The target is a STAS domain protein from Hirschia, annotated as a sulfate transporter/antisigma-factor antagonist; the sequence shown may be one domain of it. STAS domains are found in sulfate transporters and in bacterial regulators of sigma factors.

Target sequence: MVEELATPQLEKIIQLESRLTGRAVDSLHLFLLEKSGTDDPILIDASEVTLIDTTAIQVLLSAEKECISREKQFQNNNMSSDFIGAMTTLGLANVVDRWRDGNV

The site is built mostly from helices. One stretch runs from Val25 to Ser36, a second from Thr54 to Glu66, and a third from Ala86 to Arg98, with loop residues Leu51 to Asp53 and Gly91 between them. Leucines, isoleucine and valines give it a greasy character, while Asp26, Asp53, Lys65, Glu66 and Arg98 add charge.

The binder is a 63-residue miniprotein.

Starting binder sequence: MTKEEIEKKFRKVNGYWQSDSKELIKELLKTMSPKEALKEFFKLFGFEEAKPSEKSLEYILKN

No laboratory measurements stand behind what follows: structures and binding effects alike are computational predictions. Each variant is compared with the parent, the best design so far, and replaces it only if it is predicted to bind better.

The first variant carries two edits, Trp17 to His and Ser56 to Gln. In the parent, the binder's Trp17 lies in a loop and packs against target Thr55 and Gln58. Ser56, on the last helix, hydrogen-bonds through its side chain to the backbone of Thr89 and rests on Leu90. The variant is expected to be a much weaker binder. The model settles on no dependable pose, so there are no new contacts to read; histidine's smaller surface may be part of the problem.

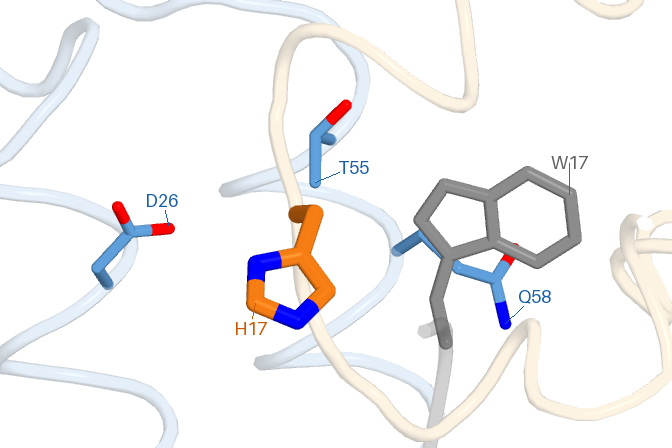
Close-up of Trp17 to His laid onto the parent's pose, with the old side chain gray, the new one orange and target residues Asp26, Thr55 and Gln58 blue. Only one of the repeated predictions is pictured each time, with dashes for its possible hydrogen bonds; the text goes by what most predictions agree on, which may be fewer bonds.

Next come Tyr16 to Ile, Trp17 to Lys and Phe45 to Val. Tyr16 covers target His29, Leu32, Leu33, Ser62 and Ala63, while Phe45, on the third helix, packs on Gln58. This variant is predicted to bind worse. Ile16 keeps most of its contacts and adds a backbone hydrogen bond to His29, and Val45 stays on Gln58. Lys17, however, only grazes the surface. Glu48 gains a salt bridge with Lys65, yet Ser21 and Phe41 both lose their packing on Thr54. Swapping a broad aromatic for a charged chain at position 17 is a plausible cost.

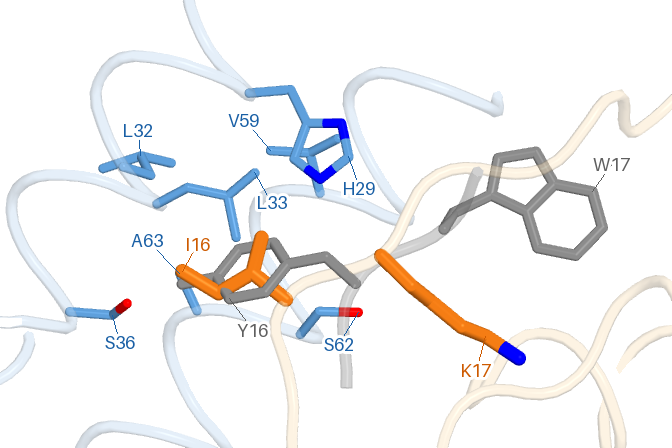
Close-up of Tyr16 to Ile and Trp17 to Lys, near target residues His29, Leu32, Leu33, Ser62 and Ala63.

Another variant combines Lys51 to Ala, Lys55 to Ser and Ser56 to Leu. Lys51 sits in the loop before the last helix, where its backbone pairs with that of target Gly91; Lys55 lightly touches Thr89. Together the edits are computed to be highly unfavorable, again without a trustworthy pose. Leucine cannot make the side-chain hydrogen bond that Ser56 offers Thr89, which may contribute.

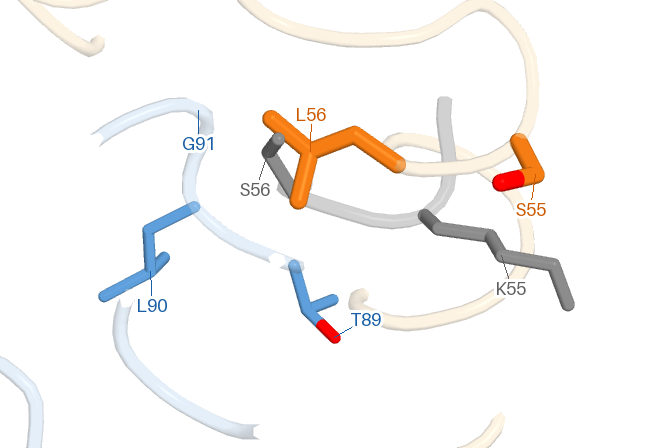
Close-up of Ser56 to Leu and Lys55 to Ser, with target residues Thr89, Leu90 and Gly91.

Phe42 to Leu, Lys51 to Leu and Asn63 to Gly follow. Phe42 makes slight contact with target Leu90, and Asn63, the binder's last residue, packs on Asp53. The variant is predicted to bind much worse, and its pose is too uncertain to interpret. Glycine has no side chain to replace asparagine's contact with Asp53, one possible loss among three edits.

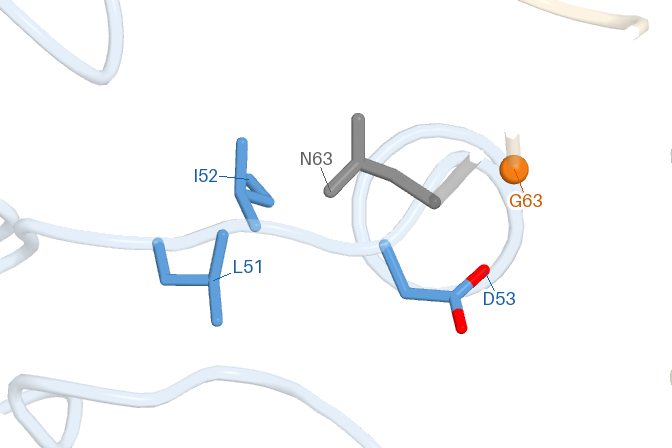
Close-up of Asn63 to Gly, with target residues Leu51, Ile52 and Asp53.

Two familiar positions change in the next variant: Trp17 to Gly and Ser56 to Ile. The parent still uses Trp17 against Thr55 and Gln58, and Ser56 against Thr89 and Leu90. A much weaker binder is expected, with no reliable placement. Glycine removes the whole aromatic side chain, a likely but unisolated penalty.

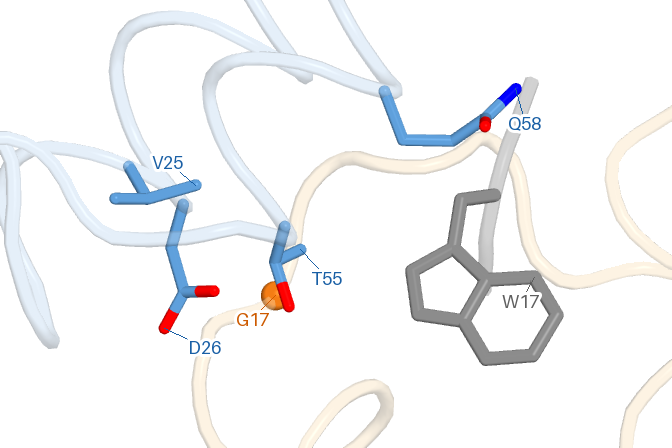
Close-up of Trp17 to Gly laid onto the parent's pose, with target residues Val25, Asp26, Thr55 and Gln58.

Now consider Tyr16 to Trp, Ser21 to Tyr and Glu49 to Asp. Ser21, on the second helix, packs on Thr54 and forms several hydrogen bonds with Thr55, while the loop residue Glu49 brushes Asn94. The set is computed to be unfavorable. Trp16 keeps every contact of the tyrosine and adds Val59, and Asp49 gains a backbone hydrogen bond to Asn94. Tyr21 packs on Thr54 and Thr55 but no longer shows the hydrogen bonds, and Ile60 loses Thr54. Those missing polar contacts may outweigh the gains.

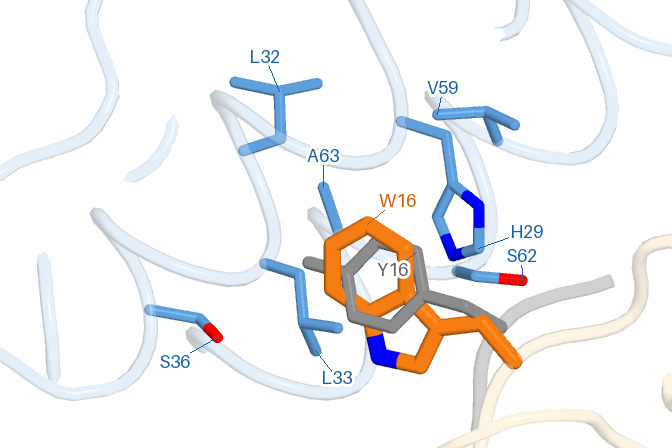
Close-up of Tyr16 to Trp, surrounded by target residues including His29, Leu32, Leu33, Val59 and Ala63.

The following variant has Ala50 to Gln and Ser56 to Glu. Ala50 is a loop residue skimming target Leu90, Gly91 and Leu92; Ser56 has the role already described. Binding is predicted to be much worse, and no pose emerges with confidence. Glutamate is larger than serine and charged, so it may fit poorly beside Leu90.

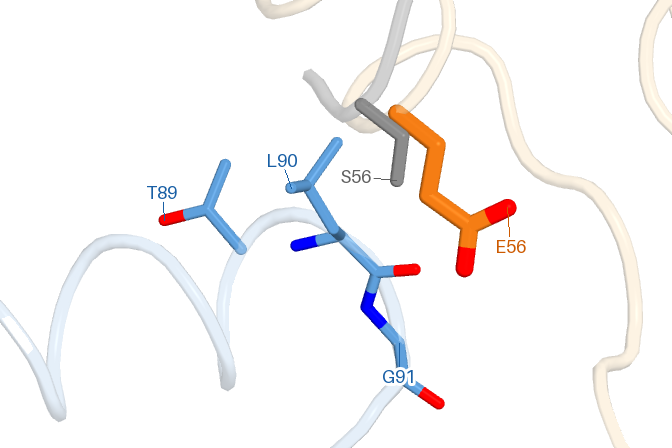
Close-up of Ser56 to Glu, with target residues Thr89, Leu90 and Gly91.

Phe45 to Asn is then paired with Asn63 to Lys, altering the contacts with Gln58 and Asp53. This variant is expected to be a much weaker binder, and the binder shifts on the target. Asn45 merely grazes Gln58, and Lys63 touches Ile52 lightly without a recorded contact to Asp53. Phe47 and Ala50 gain Ile57 and Leu92, but Tyr16 loses Leu33, and Ser21 trades its packing on Thr54 and a hydrogen bond to Thr55 for one to Thr54. Asparagine's smaller, polar side chain probably replaces phenylalanine badly.

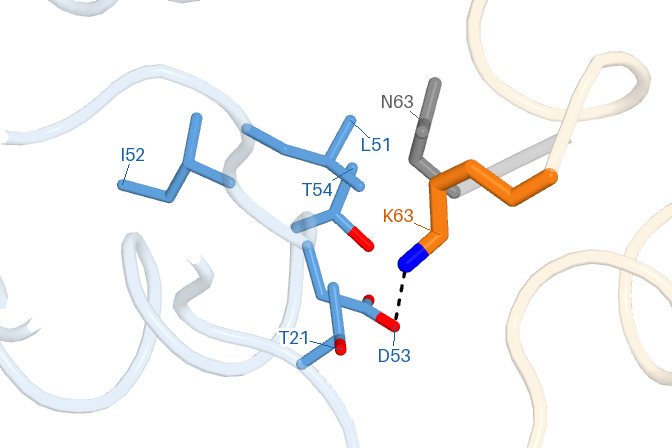
Close-up of Asn63 to Lys, with target residues Thr21, Leu51, Ile52, Asp53 and Thr54.

Two small edits come next, Gly15 to Ala and Asp20 to Glu. Both residues lie in the loop leading to the second helix, with Gly15 just reaching Ser62 and Asp20 just reaching Thr55. They are computed to be highly unfavorable together. The pose moves, Glu20 has no steady partner, Tyr16 loses Leu33, and Ser21 loses its packing on Thr54 and a hydrogen bond to Thr55. The contacts alone do not explain so large a drop.

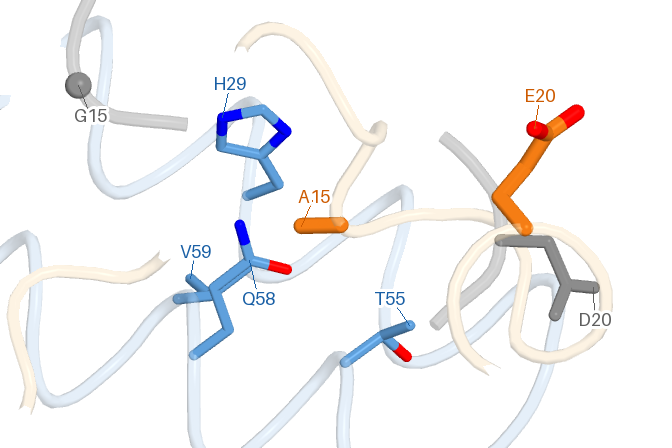
Close-up of Gly15 to Ala and Asp20 to Glu, with the old binder laid onto the new pose near target residues His29, Thr55, Gln58 and Val59.

Phe42 to Gly and Lys51 to His make up another variant. Phe42 has only its slight touch on Leu90, and Lys51 its backbone pairing with Gly91. This one is predicted to bind better. His51 preserves the pairing, Gly42 touches nothing steadily, and Phe47 now packs on Thr54, Ile57 and Leu90. Ser21 loses a hydrogen bond to Thr55 and Ile60 its contact with Thr54. The added nonpolar packing by Phe47 may explain the gain. Gly42 and His51 both carry forward in the new parent.

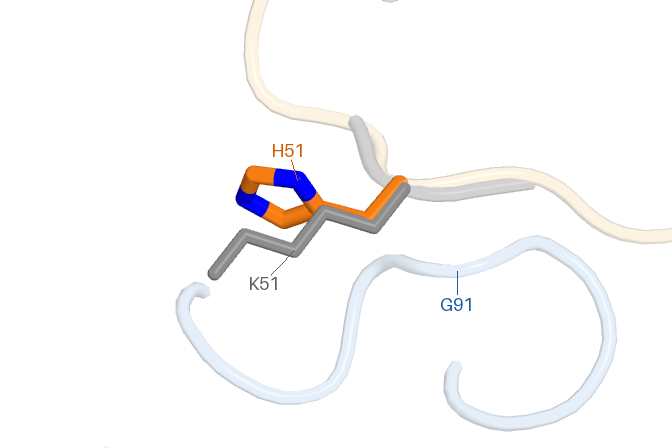
Close-up of Lys51 to His beside target residue Gly91.

From that parent, one variant takes Gln18 to Tyr and His51 to Glu. Gln18, in the loop, packs on target His29, and His51 pairs with Gly91. The result is expected to be a weaker binder. Tyr18 still packs on His29 and Glu51 keeps the pairing. Lys12 moves out of the like-charge neighborhood of Lys65, which should help if anything, while Asn63 loses Asp53. No contact clearly accounts for the outcome.

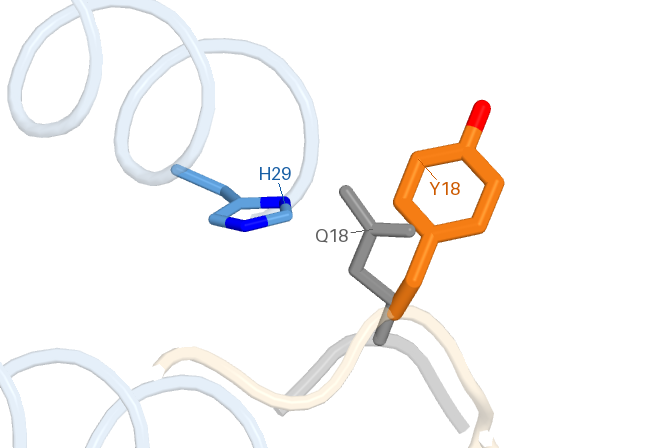
Close-up of Gln18 to Tyr beside target residue His29.

The same parent also receives Tyr16 to Ile, Lys26 to Arg and His51 to Glu. Its Tyr16 covers His29, Leu32, Leu33, Ser36, Val59, Ser62 and Ala63; Lys26, on the second helix, has no steady contact. The combination is computed to be highly favorable. Ile16 touches fewer residues, His29, Leu32, Ala63 and Glu66, but adds a backbone hydrogen bond to His29. Trp17 gains packing and a backbone hydrogen bond at Ser62, and Gln18 a hydrogen bond to His29. Gly15 and Asn63 lose contacts with Ser62 and Asp53. The loop's new polar contacts may matter, though no single edit can claim the gain. Ile16, Arg26 and Glu51 join Gly42 in the new parent.

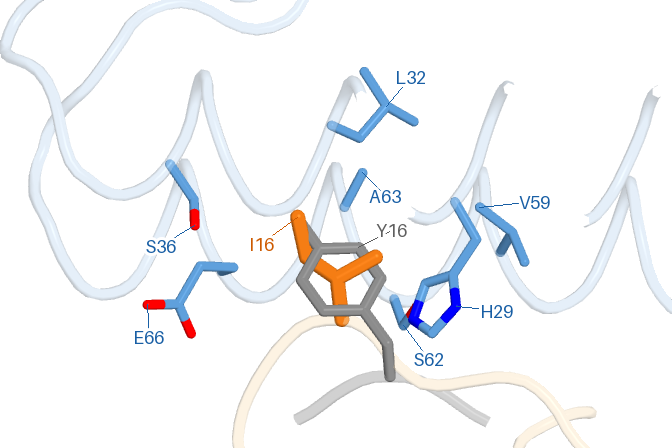
Close-up of Tyr16 to Ile, near target residues His29, Leu32, Ala63 and Glu66.

Phe45 to Asn, Ala50 to Gln and Lys55 to Asn are tried on it. Phe45 now packs on Thr54, Thr55 and Gln58, with a backbone hydrogen bond to Gln58; Ala50 packs on Leu92, and Lys55 grazes Thr89. The variant is predicted to bind much worse. Gln50 does gain a side-chain hydrogen bond to the backbone of Leu90, but Asn45 keeps only Gln58, Ser19 loses a hydrogen bond there, and Phe47 loses Leu90. Reduced aromatic packing at position 45 is a reasonable suspect.

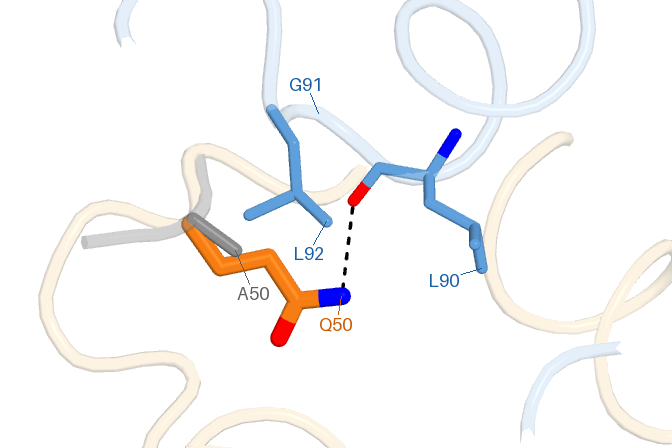
Close-up of Ala50 to Gln, with target residues Leu90, Gly91 and Leu92.

A further variant brings Phe45 to Leu, Glu49 to Asn and Lys55 to Arg. In this parent Glu49 packs on Val95 and forms a salt bridge with Arg98. The edits are expected to give a much weaker binder. Leu45 retains only Gln58, Asn49 barely meets Gly91 and Asn94, and Arg55 is no more engaged than lysine. Trp17 loses its packing on Ser62, and Phe47 loses Leu90. Neutral asparagine cannot replace the salt bridge, a likely part of the cost.

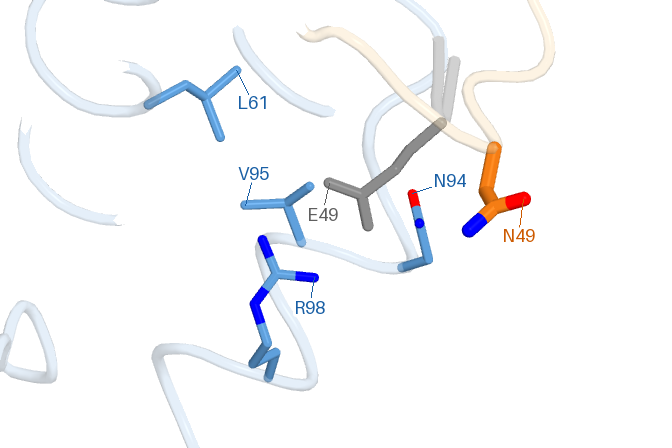
Close-up of Glu49 to Asn, with target residues Leu61, Asn94, Val95 and Arg98.

Lys55 to Ile and Asn63 to Glu come together next. Lys55 still only grazes Thr89, whereas Asn63 now pairs backbone to backbone with Thr54. They are computed to be highly unfavorable, with no dependable pose. Repulsion between Glu63 and nearby Asp53 is possible, but the model cannot confirm it.

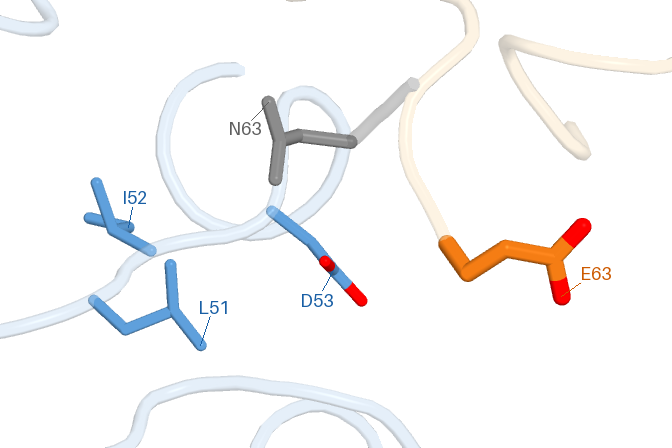
Close-up of Asn63 to Glu laid onto the parent's pose, with target residues Leu51, Ile52 and Asp53.

The last variant holds Ile16 to Leu, Phe41 to Tyr and Glu48 to Asp. Ile16 has its contacts around His29 and Leu32, Phe41 brushes Thr54, and Glu48 brushes Lys65. Binding is predicted to be much worse. All three replacements are chemically close to the originals, and without a trustworthy pose the reason stays open.

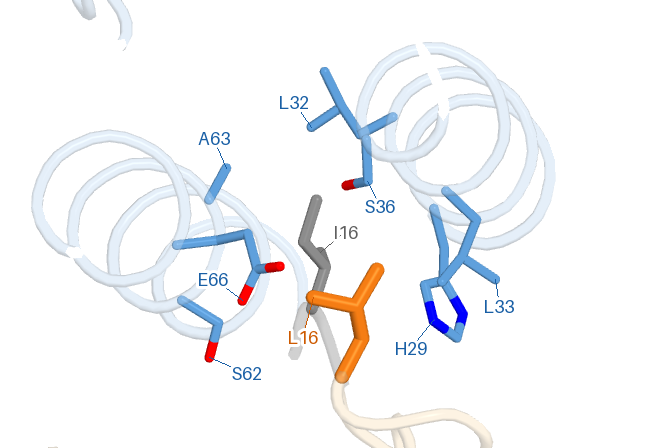
Close-up of Ile16 to Leu, near target residues His29, Leu32, Ala63 and Glu66.

The best design overall is therefore the parent with Ile16, Arg26, Gly42 and Glu51, predicted to be a much stronger binder than the starting design.

Final binder sequence: MTKEEIEKKFRKVNGIWQSDSKELIRELLKTMSPKEALKEFGKLFGFEEAEPSEKSLEYILKN

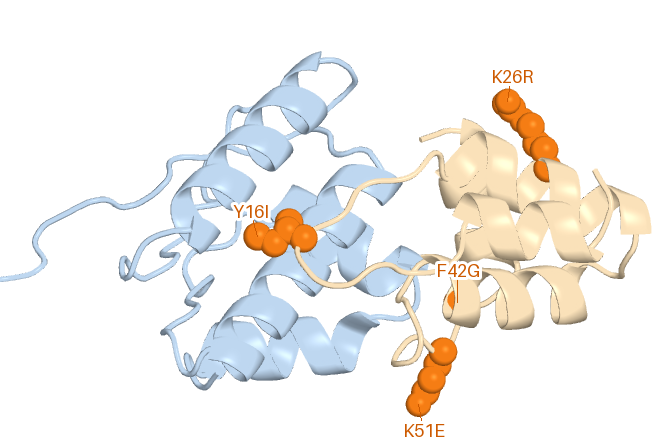
The whole final complex, with the target pale blue, the binder pale orange and the side chains that differ from the start shown as orange spheres.

For this target, the predictions favor a nonpolar residue at binder position 16, over His29, Leu32 and Ala63. Isoleucine features in the best design, but it also appears in a weaker variant beside Lys17, so its value seems to depend on its neighbors. Trp17 is best kept: His, Lys and Gly all appear only in weaker variants. Aromatic Phe45 and Phe47 cover the Thr54 to Gln58 stretch, and Val, Leu and Asn at 45 all accompany losses. Small, polar Ser56 suits Thr89 and Leu90, where larger side chains, polar or greasy, never accompany a gain. An acidic Glu49 suits Arg98. At position 51, the backbone pairing with Gly91 survives both His and Glu, so the side chain looks more adjustable there. It is prudent to avoid changing Asn63 or adding bulk at Ala50. Since every variant combines edits, these are leanings rather than proofs, and real binding remains untested.